Editing an antibody against a Streptomyces VOC family protein

A phenylalanine sits on a strand of this Streptomyces VOC family protein, within reach of both chains of an antibody Fv. Around it lie a glutamine, a group of glutamates, an arginine and a glycine-rich stretch.

The target sequence: MTLLKTYARLWADDLDQALPLLEELTGEQPHLRMAFQEIALAAVGDFLVIAGPAEERARYSHASATVVVDDLEALHATLKSAGATITTPATGGPTGRFLYARHPGGAEIEYVEWTPDLVRRIIGP

The starting antibody: VH: QITLKESGPTLVKPTQTLTLTCTFSGFSLSDSDIRGSWIRQPPGKALEWLASITSSDRKSNNPSLKSRLTVTKDTSKNQVVLTMTNMDPVDTATYYCAREKHHLGYPWVIDVWGQGTLVTVSS VL: DIQMTQSPSSLSTSVGDRVTITCRASQGIMTFLAWYQQKPGKAPKLLIYAASNLQSGVASRFSGSGSGTDFTFTISSLQPEDVATYFCQQTLSKSYTFGQGTKLEIK

All structures and outcomes here are computed predictions, untested at the bench. Numbering is sequential along each chain. Antibody residues are marked heavy-chain or light-chain, and the rest are the target's.

At the start, that phenylalanine, F36, touches heavy-chain P107 and light-chain F32 and L92. Heavy-chain R58 forms salt bridges with E38, E55 and E56, and heavy-chain D33 pairs with R59. Each step edits the best design so far and is compared with it, and only improvements are carried forward.

What does light-chain F32Y/L92T do? It is predicted to bind far worse. Both positions leave F36, the backbone pairing of light-chain 92 with Q37 disappears, and the antibody shifts, costing heavy-chain R58 its bridges to E38 and E55. Adding hydroxyls around a phenyl ring may unsettle this nonpolar patch.

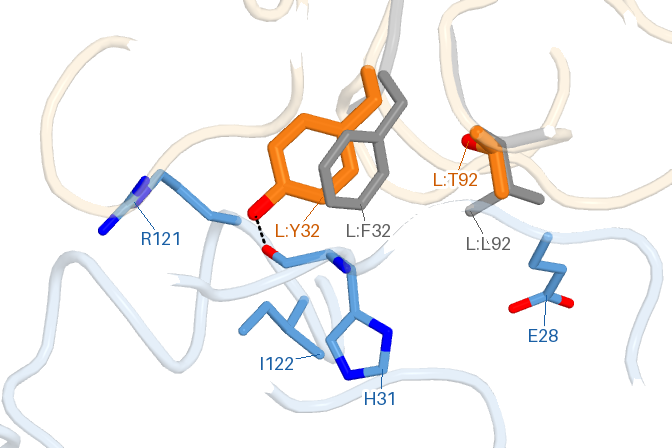
Light-chain F32Y/L92T near E28, H31, R121 and I122, with the old binder overlaid on the new pose, old side chains gray, new ones orange and target residues blue. These views use one predicted model apiece and draw its polar contacts as dashes; the text counts only contacts that most of the models share.

How about light-chain L92F/K94G? This is a poorer predicted binder. The phenylalanine keeps F36 and Q37 and adds A35, but glycine has no side chain to replace the lysine against E38. Heavy-chain R58 also loses E56.

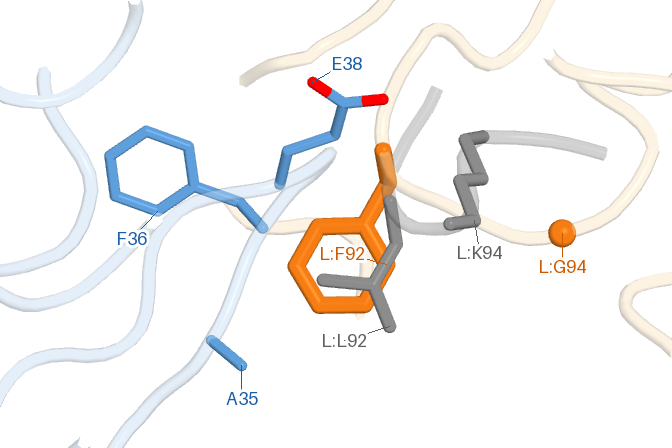
Light-chain L92F/K94G with A35, F36 and E38.

Does heavy-chain S32L/G105A help? It is predicted to be deleterious. Leucine preserves the backbone hydrogen bond to R59, and alanine rests against F98, which glycine only grazed. These contacts do not explain the decline.

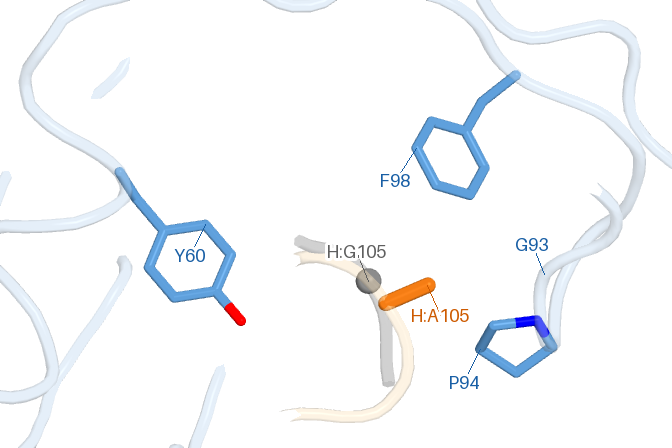
Heavy-chain G105A with Y60, G93, P94 and F98.

What follows from heavy-chain Y106L with light-chain N53F/L92S? Predicted binding is far worse. The edited positions abandon T91, F98, G92, F36 and Q37, and the antibody docks differently, against R120, R121 and Q29. No single edit can be blamed.

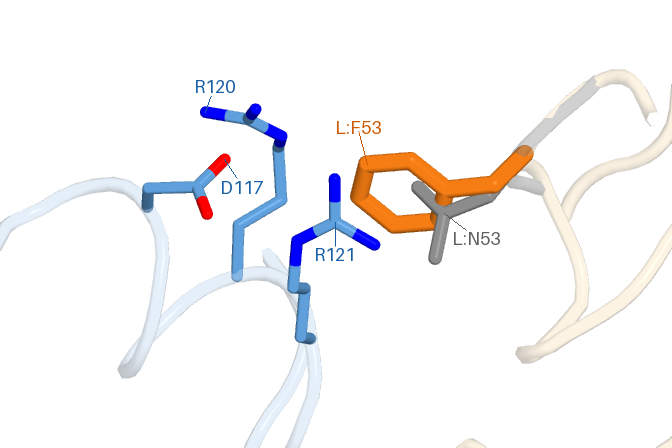
Light-chain N53F near D117, R120 and R121, with the old binder overlaid on the new pose.

And heavy-chain S32K/H102F with light-chain L92V? This is predicted to bind better, and all three edits stay. Phenylalanine covers Y60 as well as R59, while valine retains F36 and the backbone bond to Q37. Lysine keeps the backbone bond to R59 despite their like charges. The broader aromatic contact may help, although this step does not isolate it.

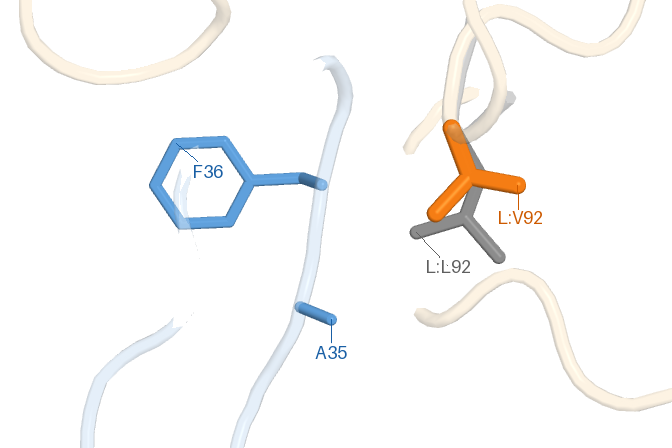
Light-chain L92V beside A35 and F36.

How does heavy-chain R58F/G105K with light-chain F32I fare? It is a much poorer predicted binder. Lysine gains a salt bridge to E110, and isoleucine still touches F36 and P94. However, the arginine's bridges to E38, E55 and E56 vanish, probably a greater loss than the new bridge can repay.

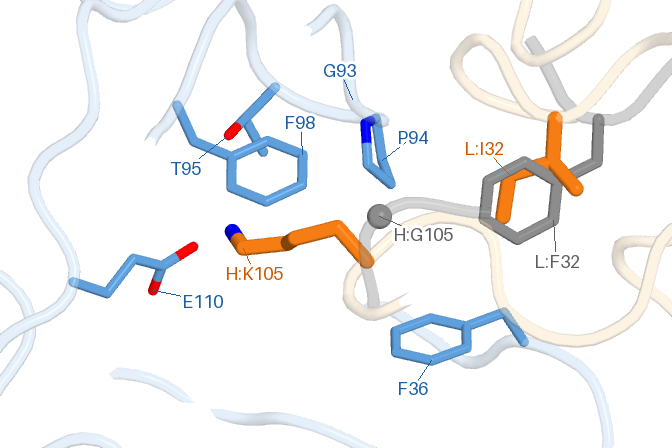
Heavy-chain G105K and light-chain F32I with F36, P94, F98 and E110.

What about heavy-chain T54D/S55Y/P107W? It is predicted to be strongly deleterious. Aspartate brings negative charge close to E56, and tryptophan meets F98 where proline met F36. The antibody shifts, and heavy-chain L104 leaves Y60 and H62. Repulsion and added bulk may both contribute.

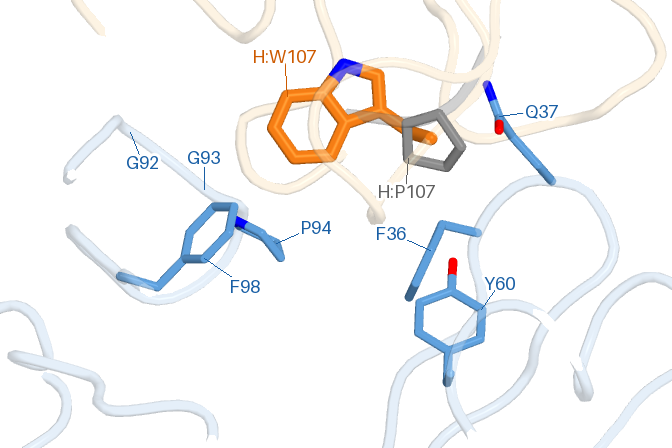
Heavy-chain P107W with F36, Q37, Y60 and F98.

Does heavy-chain T54A/Y106W help? It is predicted to be about neutral and is not kept. Alanine, like threonine, only brushes E55. Tryptophan lies against T91 and G92, where tyrosine just grazed G92, so more contact need not mean a better design.

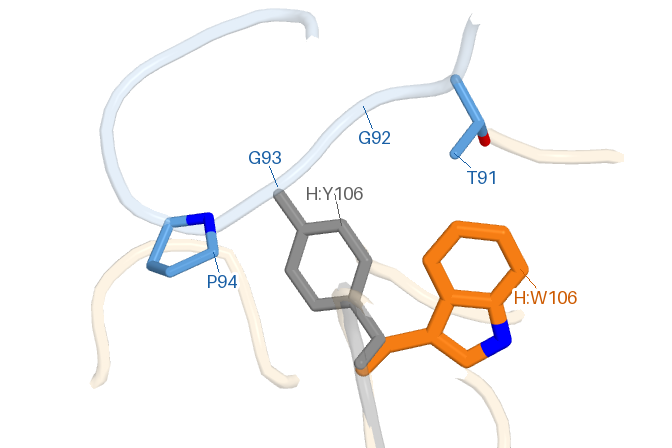
Heavy-chain Y106W along T91, G92, G93 and P94.

What happens with heavy-chain F102V/L104I and light-chain Y96H? The design is predicted to bind worse. Valine loses the phenylalanine's contact with Y60, and histidine loses the tyrosine's hydrogen bond to Q37. Isoleucine trades H62 for R59 and T88, while heavy-chain R35 loses a bridge to E56. The losses apparently outweigh the gains.

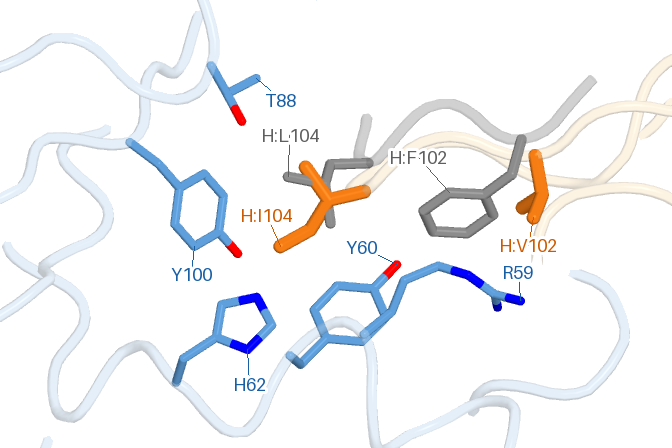
Heavy-chain F102V/L104I with R59, Y60, H62, T88 and Y100.

How about heavy-chain S56D/R58V/F102W? Predicted binding is far worse. Tryptophan holds R59 and Y60, but the serine's hydrogen bond to E55 goes, along with the salt bridges from heavy-chain R58 and R35. Removing a positive charge and adding a negative one likely suits these glutamates poorly.

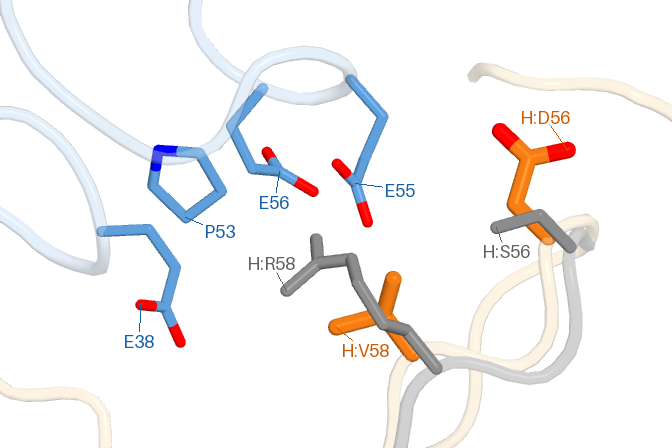
Heavy-chain S56D/R58V with E38, P53, E55 and E56.

What does heavy-chain K32T/Y106F with light-chain S95V do? It gives a much poorer predicted binder. Threonine keeps the backbone bond to R59, and neither of the other new residues makes lasting contact. Light-chain Y96 loses its bond to Q37, but these modest changes hardly explain so large a drop.

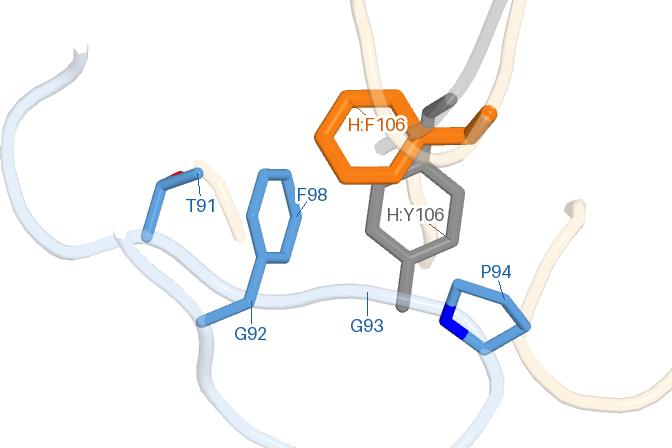
Heavy-chain Y106F near T91, G92, P94 and F98.

And heavy-chain F102Q/L104F with light-chain F32Y? This is predicted to bind far worse. Glutamine hydrogen-bonds to R59, but both heavy-chain positions let go of Y60, and the new phenylalanine retains only H62. The tyrosine still meets F36 and P94. Lost nonpolar contact is a plausible cause, though both designs carrying light-chain F32Y fare badly.

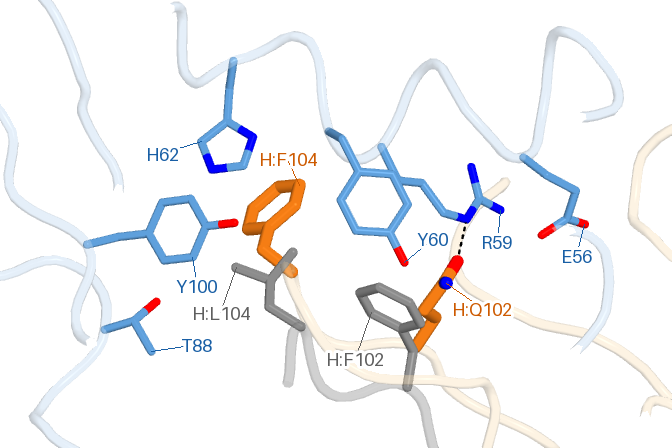
Heavy-chain F102Q/L104F with R59, Y60, H62 and Y100.

Does heavy-chain S56V/E100L help? It is predicted to be beneficial, and both edits are kept. Valine rests against E55 in place of the serine's hydrogen bond. Heavy-chain 100 has no stable target contact before or after, so any contribution is probably indirect, perhaps through loop shape or less negative charge facing an acidic site.

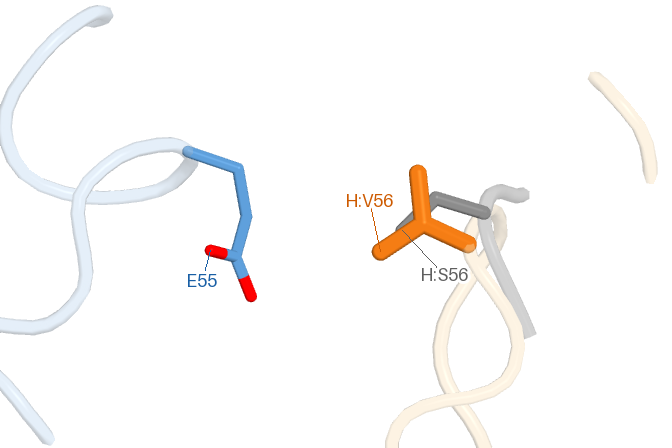
Heavy-chain S56V beside E55.

How does heavy-chain F102N/L104I/Y106M fare? It is a poorer predicted binder. In the best design so far, the tyrosine lies across G92, G93 and P94 and bonds to the backbone of G93, and methionine does none of this. Asparagine's hydrogen bond to R59 and isoleucine's new contacts with Y60 and H62 seem not to compensate.

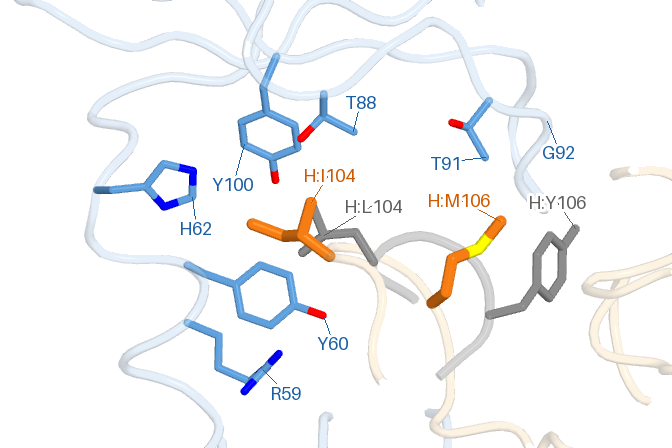
Heavy-chain L104I/Y106M with Y60, H62, T88, G92 and Y100.

What about heavy-chain D33T/G105T with light-chain S93G? It is predicted to bind worse. Heavy-chain T105 gains T91 and F98, and the new glycine bonds to Q37 through its backbone. But the aspartate's bridge to R59 is gone, and heavy-chain Y106 loses G92 and its bond to G93. Either loss could matter.

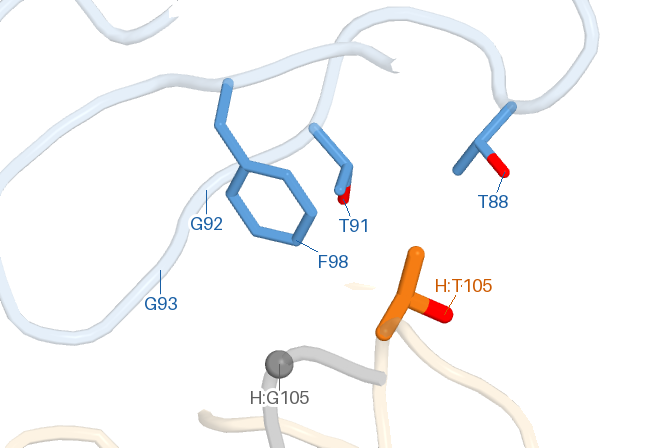
Heavy-chain G105T with T88, T91, G92, G93 and F98.

What comes of heavy-chain D33E with light-chain T31P? The pair is predicted to be deleterious. Glutamate keeps the charge yet loses the bridge to R59, suggesting that length matters too. Proline settles against G93 and P94, while heavy-chain Y106 loses G92 and G93, possibly through competition for that surface.

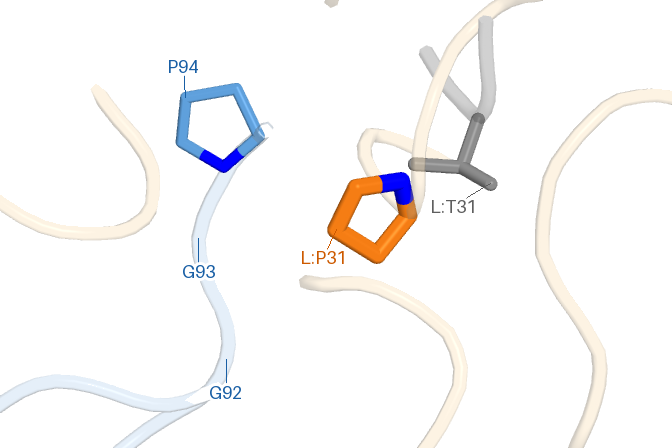
Light-chain T31P with G92, G93 and P94.

How about heavy-chain P107L with light-chain T91N? This is a better predicted binder, and both edits stay. Leucine gives up the proline's contact with F36, but heavy-chain Y106 now reaches that ring and bonds to the backbone of G92. Asparagine preserves the backbone bond to Q37. The benefit may come from a rearranged heavy-chain loop.

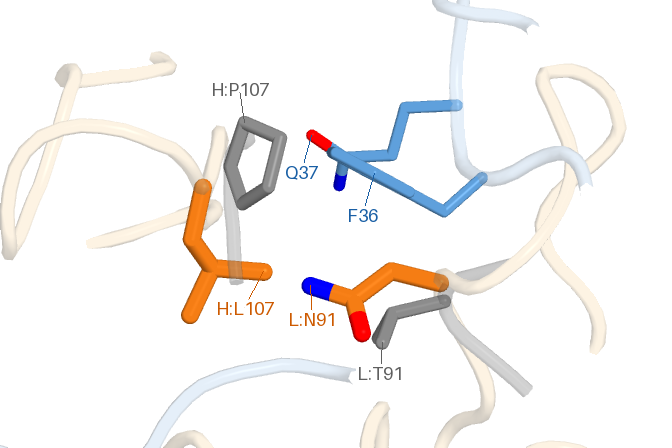
Heavy-chain P107L and light-chain T91N with F36 and Q37.

The best design overall carries heavy-chain S32K/S56V/E100L/H102F/P107L and light-chain T91N/L92V. It is predicted to bind far better than the start, with a confidently modelled interface.

Its sequence: VH: QITLKESGPTLVKPTQTLTLTCTFSGFSLSDKDIRGSWIRQPPGKALEWLASITSVDRKSNNPSLKSRLTVTKDTSKNQVVLTMTNMDPVDTATYYCARLKFHLGYLWVIDVWGQGTLVTVSS VL: DIQMTQSPSSLSTSVGDRVTITCRASQGIMTFLAWYQQKPGKAPKLLIYAASNLQSGVASRFSGSGSGTDFTFTISSLQPEDVATYFCQQNVSKSYTFGQGTKLEIK

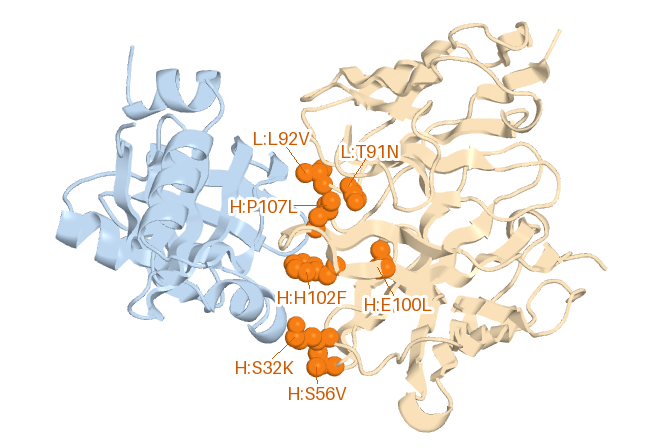
The whole final complex, with the target pale blue, the antibody pale orange and changed side chains as orange spheres.

Against this target, the predictions favor matched charges: arginines at heavy-chain 35 and 58 for E38, E55 and E56, and aspartate at heavy-chain 33 for R59. They favor nonpolar surfaces around F36 and P94, supplied by light-chain M30, F32 and V92. Q37 takes backbone hydrogen bonds from light-chain 91 and 92 and heavy-chain W108. Heavy-chain F102 covers R59, while heavy-chain Y106 offers the glycine-rich stretch a flat ring and a hydrogen bond.

The predictions argue against removing heavy-chain R58 or D33, adding acids beside the glutamates, enlarging heavy-chain G105, replacing heavy-chain L104, or putting hydroxyls at light-chain 32 and 92. Because every step combines edits, each of these preferences remains an inference.